# Reading a Nanobody Interface, One Mutant at a Time

The target was an antitoxin Xre/MbcA/ParS-like toxin-binding domain-containing protein from *Vibrio ishigakensis*; the chain studied may be one domain of it. The binder was a nanobody, a single antibody domain that usually grips its target through three loops, CDR1 to CDR3. Both chains are numbered sequentially from their first residue, not by an antibody scheme.

Target sequence: MQSQLDKSIQILSTWGANASQVEAILTSEFIQSELETRTKHIIAIQECLELLFSEQKRRVEFMAKKNKSALFPTKKPLEIISSGSLHDLEEVHAKVRSMVCI

Starting nanobody: QVQLVESGGGLVQAGGSLRLSCAASGSFLRILEMGWYRQAPGKERELVAAISLIFDDTYYADSVKGRFTISRDNAKNTVYLQMNSLKPEDTAVYYCAARTRRRGYDYWGQGTQVTVSS

Here is the predicted structure of the unmutated complex.
Amino acid sequence: MQSQLDKSIQILSTWGANASQVEAILTSEFIQSELETRTKHIIAIQECLELLFSEQKRRVEFMAKKNKSALFPTKKPLEIISSGSLHDLEEVHAKVRSMVCI
Amino acid sequence: QVQLVESGGGLVQAGGSLRLSCAASGSFLRILEMGWYRQAPGKERELVAAISLIFDDTYYADSVKGRFTISRDNAKNTVYLQMNSLKPEDTAVYYCAARTRRRGYDYWGQGTQVTVSS
């Protein structure tokens, strides 16, 4: 758990999340089972991005900077998950996973 | 899966223009990049132009820079190649290709013939 939490915080920071966004997504106020669910989604999103893009620069661009894909027509993925909503995190994960899976 | 259908090829006089279209169907939302390759008789297939559907970055081979423009219409799931100032050496079968993974183009169309007469 703690190593998965640390890994998730590191992934979010790599995507460009600031401290308030990290707190919104992974607040210490969540019970352990919710934190486990959230960290699994964050790690899985990064794993999907590694299958889609060979360069971390492109993964960061996809999540936080330039994303013109039809799956994310209005808000960038990091902006969506920064709401702190589990539903938003799950939706971004599902969309990114759909790009990898049939 | 992804299916790609080219159209717009044909015969044109040197100096003329053609617009190729590549319509994507099936799992279009999985496409990261689309490109146009061409293959002249007796030559290897070469990448002519590409566009990232994620980032809108474009690539052009040196031989076509300034003459060809790649673009996309997300509403129609279609990528276009506008070919201006055509030369006889542009004569080839043009293939649309799509990349859905971090390496290599994994889906291909059947090709469309472009013939430029002098």

The site combined three target surfaces: a greasy patch around Leu51, Leu52, Phe53 and Phe62; a basic stretch including Arg58, Lys66 and Lys68; and the segment from Ser98 to Ile102, with Leu71 nearby. Structures and outcomes alike were computed, so every effect on binding is a model's reasonable guess, not a measurement.

Each mutant was compared with the incumbent, the best design so far. The starting nanobody was the first incumbent.

## 1. R30L and D57L

Variant R30L plus D57L, scored against the target: a large predicted loss in affinity. The incumbent stayed. In CDR1, binder Arg30 had lain against target Met99; in CDR2, binder Asp57 had formed salt bridges with target Arg58 and Lys66. The mutant's placement was too uncertain to read new contacts. Leucine carries no charge, so losing the salt bridges probably hurt, though the two replacements were not separated.

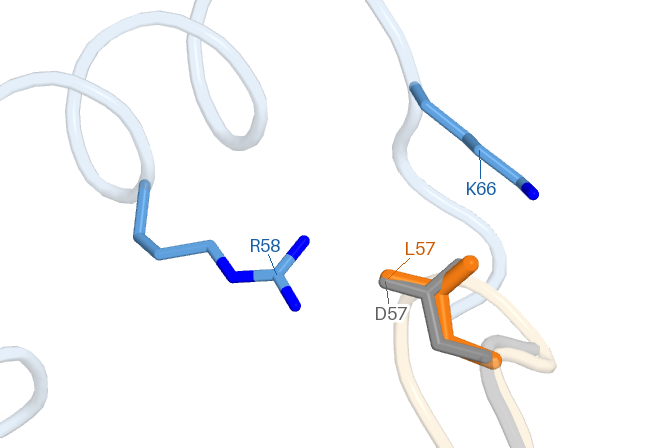
D57L in the binder, with the old side chain in gray, the new one in orange and target residues Arg58 and Lys66 in blue, laid onto the earlier design's pose. In every panel, a dashed line is a polar contact in that particular model; the discussion ignores those that don't recur across predictions.

## 2. L29I and D57S

Bearing the L29I and D57S substitutions, the binder was predicted to hold the target far less strongly. The incumbent stayed. Binder Leu29, in CDR1, had rested on target Leu71, and Asp57 had paired with Arg58 and Lys66. No reliable pose emerged for the mutant. Serine is polar but uncharged, so it could not have restored the salt bridges; L29I, a subtler change of shape, may also have contributed.

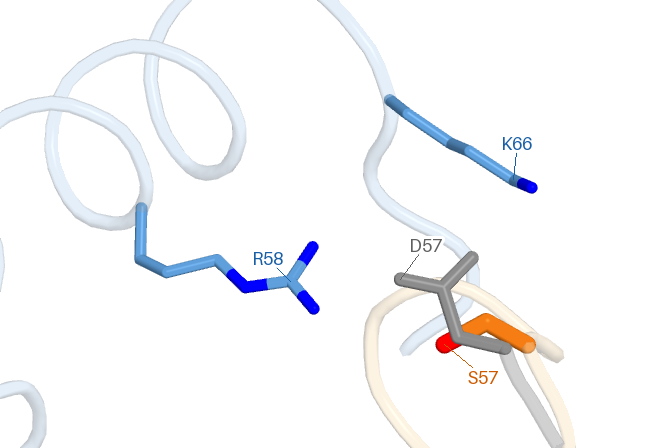
D57S in the binder near target residues Arg58 and Lys66, laid onto the earlier design's pose.

## 3. L53M and R102Y

Scored: L53M with R102Y. Predicted verdict: a plain loss. The incumbent stayed. Binder Leu53, in CDR2, had only grazed target Lys68 and Ser69. Binder Arg102, in CDR3, did more: its side chain hydrogen-bonded to the backbone of target Glu50, its own backbone bonded to that of Leu51, and it lay against Phe53 and Ser54. The new contacts could not be read with confidence. Tyrosine lacks arginine's charge and long, flexible reach, which may have cost some of this grip.

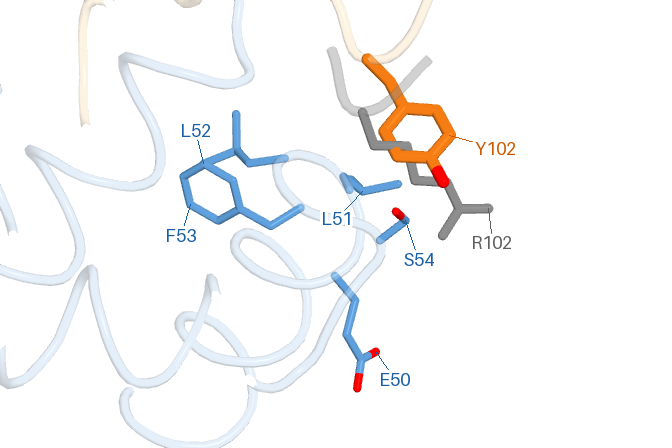
R102Y in the binder, shown with target residues Glu50, Leu51, Leu52, Phe53 and Ser54.

## 4. L32E and D57N

With L32E and D57N, the binder's predicted hold on the target loosened greatly. The incumbent stayed. Binder Leu32, in CDR1, had sat against target Leu52 and Phe53, while Asp57 had bridged Arg58 and Lys66. The mutant gave no dependable interface to compare. Glutamate put a charge where the neighbors were greasy, and asparagine removed one where they were basic; either mismatch could plausibly explain the loss.

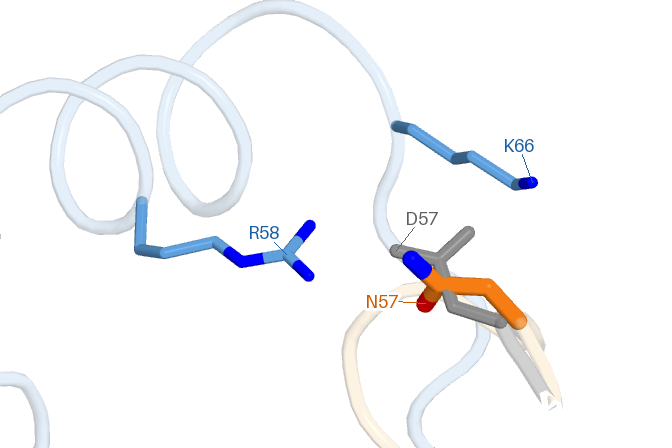
D57N in the binder beside target residues Arg58 and Lys66, laid onto the earlier design's pose.

## 5. D57E and R102Y

The model's guess was that D57E with R102Y weakened binding, by a plain margin. The incumbent stayed. Glutamate kept the negative charge that Asp57 had offered to target Arg58 and Lys66, but on a longer side chain. Arg102 again gave up its place beside Glu50, Leu51, Phe53 and Ser54. The model could not place the mutant securely. R102Y had now appeared in two losing pairs, so it is a reasonable suspect, but neither pair isolated it.

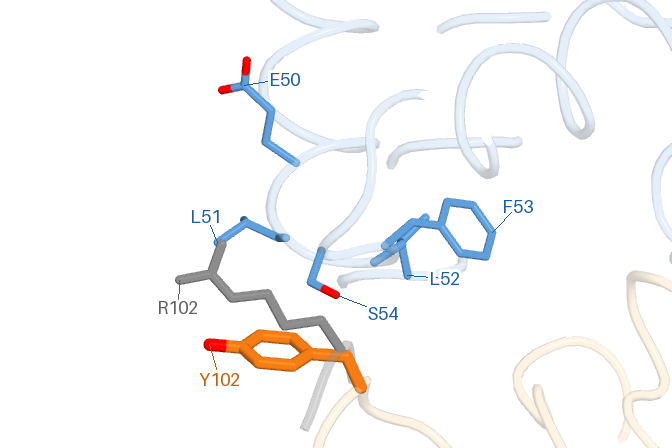
R102Y in the binder, here paired with D57E, near target residues Glu50, Leu51, Leu52, Phe53 and Ser54.

## 6. L29S and T100S

Variant L29S plus T100S, scored against the target: a plain predicted loss in affinity. The incumbent stayed. Binder Leu29 had covered target Leu71, whereas binder Thr100, in CDR3, had made only light contact with Leu52 and Met99. The mutant's own contacts remained unresolved. Serine is small and polar, so it probably covered greasy Leu71 poorly, although T100S was changed at the same time.

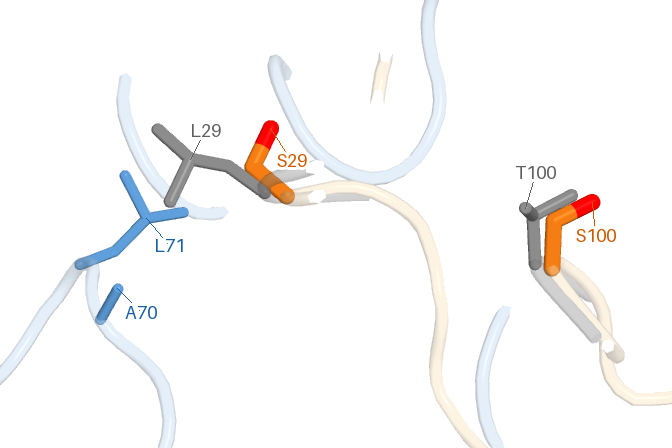
L29S and T100S in the binder, with target residues Ala70 and Leu71.

## 7. L29Q and T100I

Bearing the L29Q and T100I substitutions, the binder was predicted to hold the target with about the same strength. The incumbent stayed. Gln29 still lay against target Leu71, and Ile100 kept a slight contact with Met99 but not Leu52. Elsewhere, binder Arg30 gained a side-chain hydrogen bond to the backbone of target Cys101. Glutamine is polar but roughly as long as leucine, which may be why the contact with Leu71 survived.

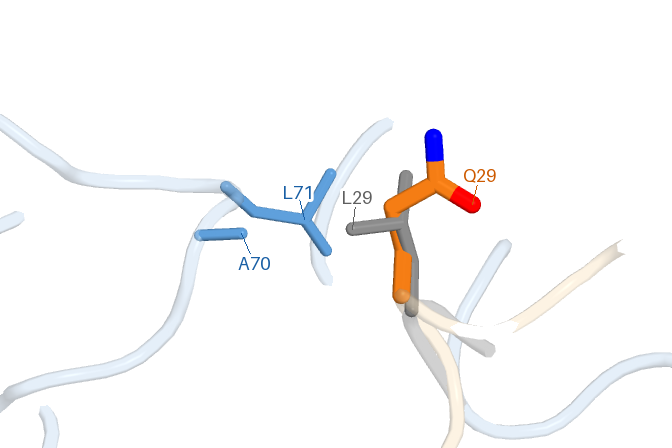
L29Q in the binder against target residues Ala70 and Leu71.

## 8. F55Y and R101Y

Scored: F55Y with R101Y. Predicted verdict: a large loss. The incumbent stayed. Binder Phe55, in CDR2, had nestled among target Phe53, Arg58, Glu61 and Phe62, with its backbone hydrogen-bonded to Lys66. Binder Arg101, in CDR3, had used its side chain to bond to the backbone of Val100. No trustworthy new pose was available. Tyrosine adds a polar hydroxyl to phenylalanine's ring, which may have fitted badly among the greasy neighbors, but R101Y could share the blame.

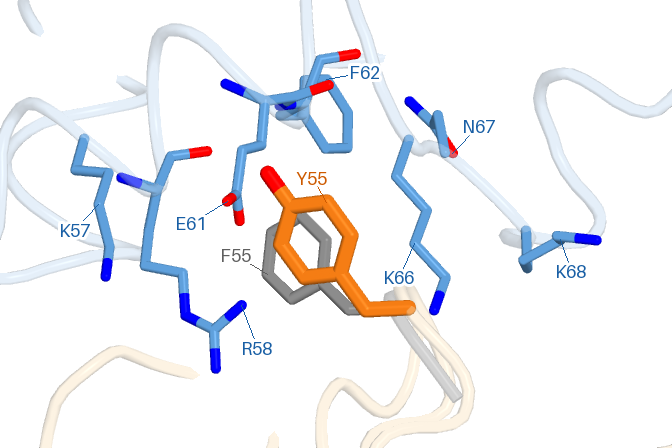
F55Y in the binder amid target residues Lys57, Arg58, Glu61, Phe62, Lys66, Asn67 and Lys68, laid onto the earlier design's pose.

## 9. F55S and R102K

With F55S and R102K, the binder's predicted hold on the target loosened greatly. The incumbent stayed. Phe55 had filled the space beside target Phe53 and Phe62, and Arg102 had reached the backbone of Glu50. The mutant's contacts could not be determined. Serine is far too small to replace an aromatic ring, a likely source of trouble. R102K kept the positive charge, but its separate effect is unknown.

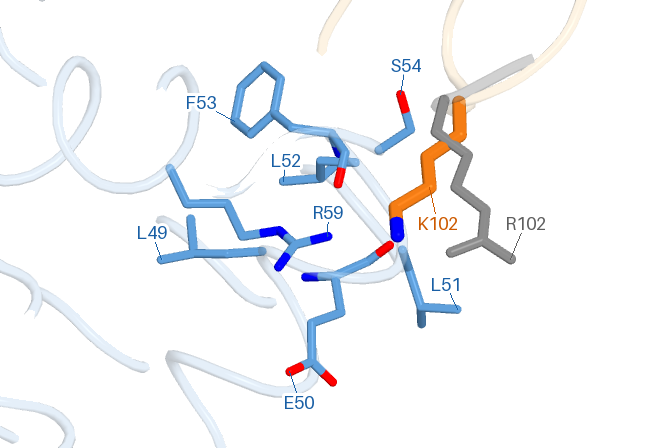
R102K in the binder near target residues Leu49, Glu50, Leu51, Leu52, Phe53, Ser54 and Arg59, laid onto the earlier design's pose.

## 10. F55Y and D56K

The model's guess was that F55Y with D56K weakened binding severely. The incumbent stayed. Phe55 had the same aromatic and greasy surroundings as before, and its CDR2 neighbor Asp56 had lain against target Lys68. The altered interface was not predicted clearly. D56K set a positive charge near a target lysine, so repulsion probably added to any cost of F55Y.

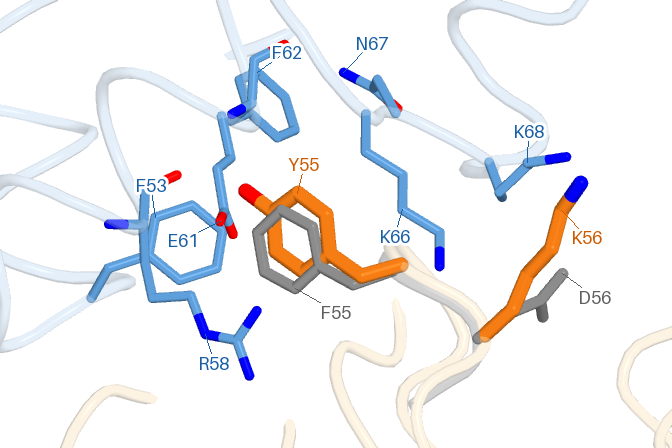
F55Y and D56K in the binder, with target residues Phe53, Arg58, Glu61, Phe62, Lys66, Asn67 and Lys68, laid onto the earlier design's pose.

## 11. S27Y and L29W

Variant S27Y plus L29W, scored against the target: a plain predicted gain in affinity. Both replacements were carried forward in a new incumbent. Binder Ser27, in CDR1, had made no steady contact; Tyr27 lightly met target Ile102. Trp29 kept the contact with Leu71 that Leu29 had made. Binder Asp57 lost its salt bridge with Lys66, so not every change was favorable. The larger aromatic side chains probably offered more surface to the greasy target residues, but the pair does not show which mattered more.

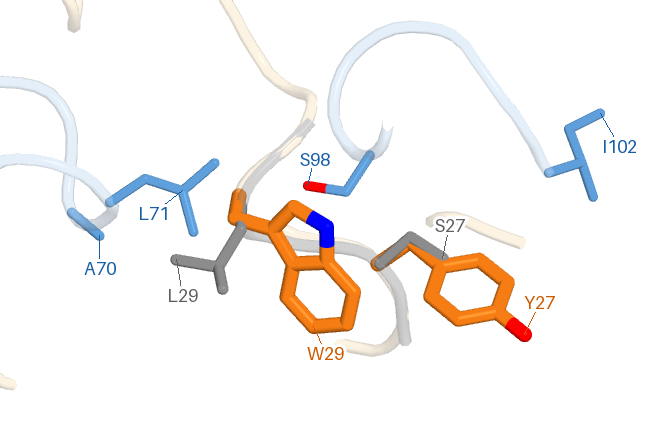
S27Y and L29W in the binder, with target residues Ala70, Leu71, Ser98 and Ile102.

## 12. L53R and I54L

Bearing the L53R and I54L substitutions, the binder was predicted to hold the target far less strongly. The incumbent stayed. Leu53 had lightly met target Lys68 and Ser69. Binder Ile54, also in CDR2, had rested against Phe53, Phe62 and Ser69, with a backbone-to-backbone hydrogen bond to Lys68. The mutant's pose was not reliable. L53R brought a positive charge toward a lysine, a plausible problem, while I54L changed shape but not greasiness.

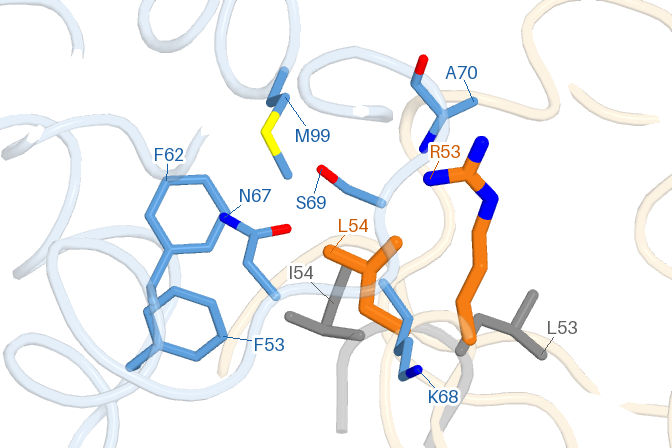
L53R and I54L in the binder, with target residues Phe53, Phe62, Asn67, Lys68, Ser69, Ala70 and Met99, laid onto the earlier design's pose.

## 13. W29S

Scored: W29S alone. Predicted verdict: a plain loss. The incumbent, with Trp29, stayed. Trp29 had covered target Leu71; Ser29 only brushed Met99. Binder Leu32 also lost its contact with Phe53. Asp56 regained contact with Lys68, and Asp57 its salt bridge with Lys66, yet these did not make up the difference. As a single replacement, this ties the loss to position 29, probably because serine offers too little greasy surface.

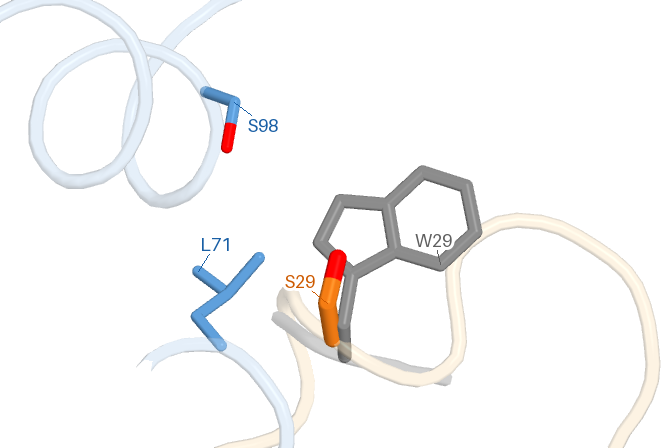
W29S in the binder, with target residues Leu71 and Ser98.

## 14. R101H

With R101H, the binder's predicted hold on the target tightened by a plain margin. The replacement was carried forward, joining Tyr27 and Trp29. Arg101 had hydrogen-bonded through its side chain to the backbone of target Val100 and lain against that residue. His101 gave these up for light contacts with Leu51 and Leu52. Histidine is smaller and usually less charged than arginine, which may suit these greasy neighbors, though the contacts alone do not fully explain the gain.

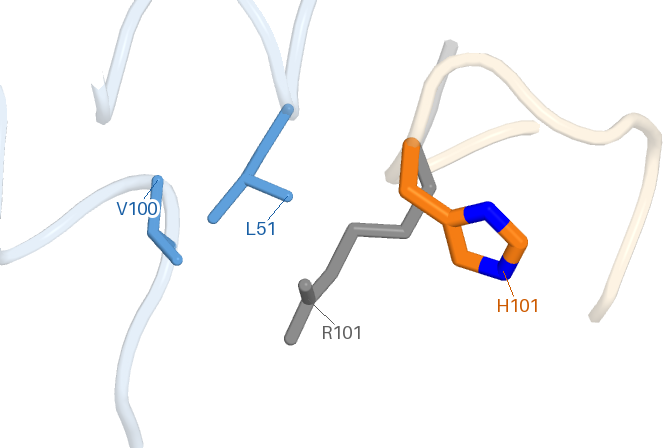
R101H in the binder between target residues Leu51 and Val100.

## 15. F55Q and D56Q

The model's guess was that F55Q with D56Q weakened binding severely. The incumbent stayed. Phe55 had been surrounded by target Phe53, Arg58, Glu61, Phe62 and Lys66, and Asp56 had lightly met Lys66 and Lys68. No clear replacement interface was predicted. Glutamine has no aromatic ring for the greasy pocket and no negative charge for the lysines, so both replacements may have hurt.

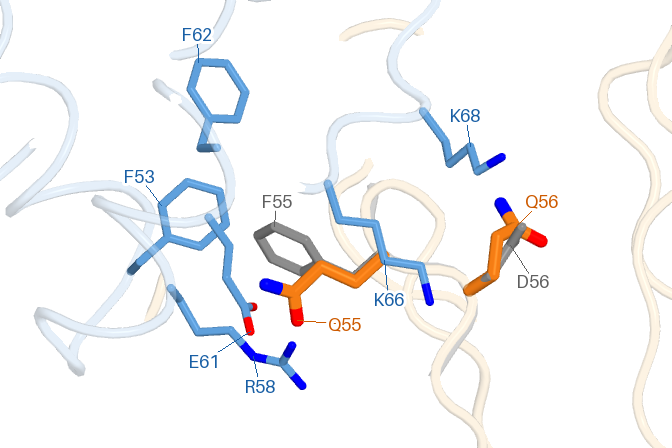
F55Q and D56Q in the binder, with target residues Phe53, Arg58, Glu61, Phe62, Lys66 and Lys68, laid onto the earlier design's pose.

## 16. R30S and Y105G

Variant R30S plus Y105G, scored against the target: a plain predicted gain in affinity. Both replacements were carried forward. Arg30 had hydrogen-bonded through its side chain to the backbones of target Met99 and Val100; Ser30 made only light contacts from Ser98 to Ile102. Position 105, in CDR3, had no steady contact before or after. Asp56 and Arg72 picked up contacts with Lys68, and His101 settled against Leu52, but Leu32, Ile54 and Phe55 each lost one. These mixed shifts do not explain the gain.

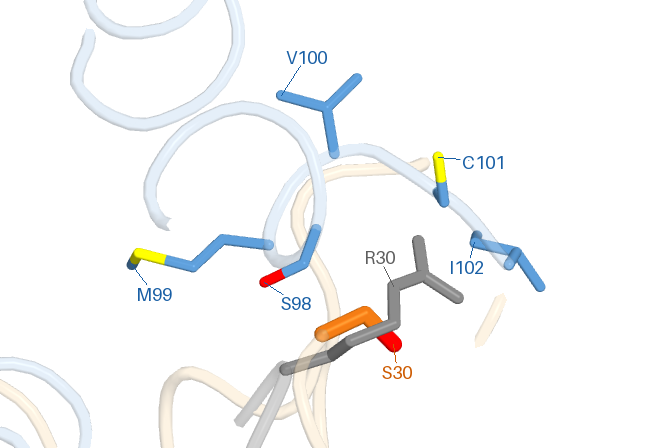
R30S in the binder, with target residues Ser98, Met99, Val100, Cys101 and Ile102.

## 17. F55M and Y107R

Bearing the F55M and Y107R substitutions, the binder was predicted to hold the target far less strongly. The incumbent stayed. Phe55 had again sat among target Phe53, Arg58, Glu61 and Phe62, while binder Tyr107, in CDR3, had lightly met Ile102. The mutant's contacts were too uncertain to interpret. Methionine is greasy but not aromatic, so the missing ring may have mattered; Y107R also put a charge near a greasy residue.

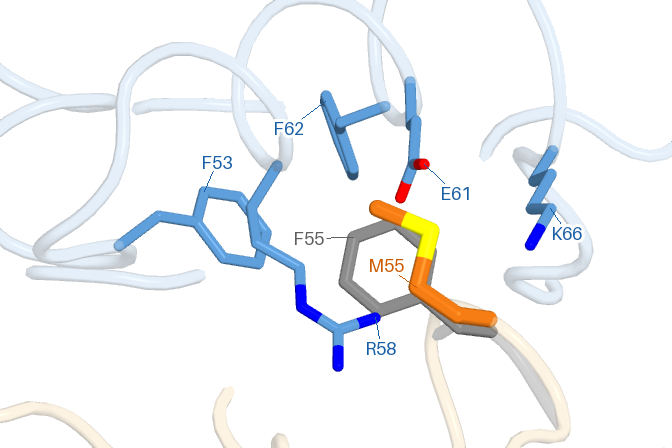
F55M in the binder, with target residues Phe53, Arg58, Glu61, Phe62 and Lys66.

## The final design

The best design overall was the incumbent left after the last mutant. It carried S27Y, L29W, R30S, R101H and Y105G, and was predicted to bind far more strongly than the starting nanobody. The model had moderate confidence in its interface.

Final nanobody: QVQLVESGGGLVQAGGSLRLSCAASGYFWSILEMGWYRQAPGKERELVAAISLIFDDTYYADSVKGRFTISRDNAKNTVYLQMNSLKPEDTAVYYCAARTHRRGGDYWGQGTQVTVSS

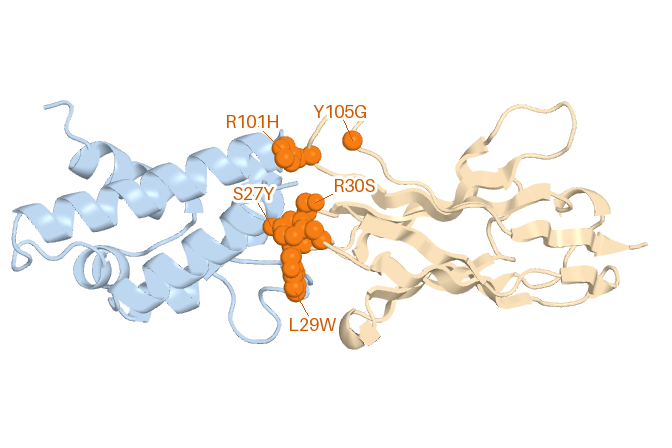
The whole final complex, with the target in pale blue, the binder in pale orange and the side chains that differ from the start as orange spheres.

## What this target wants from a binder

The predictions favored a CDR2 anchored by Phe55 and Asp57. Phe55 met target Phe53 and Phe62, and replacement by tyrosine, serine, glutamine or methionine always accompanied a large loss. An unadorned aromatic ring looks best there. Asp57 faced target Arg58 and Lys66; leucine, serine, asparagine and even glutamate all accompanied losses. Every one of these replacements had a partner, so the pattern is suggestive, not proof. Beside them, Ile54 and Asp56 are sensible to keep, and added positive charge near Lys68 is best avoided.

In CDR1, position 29 favored a large aromatic side chain over Leu71. Serine lost there even when tested alone, while glutamine, with T100I, was neutral. Tyr27 ended with a side-chain hydrogen bond to the backbone of Ser98 and contact with Cys101, though its benefit was never separated from that of Trp29. A greasy Leu32 suits Leu52. Position 30 is less settled: serine came with a gain and leucine with a large loss, each alongside another replacement.

In CDR3, histidine at position 101 was favored over arginine in a direct test. Arg102 is prudent to keep, since tyrosine and lysine appeared only in losing pairs. The broad lesson is to match aromatic and greasy side chains to the target's greasy patches, and negative charge to its basic stretch.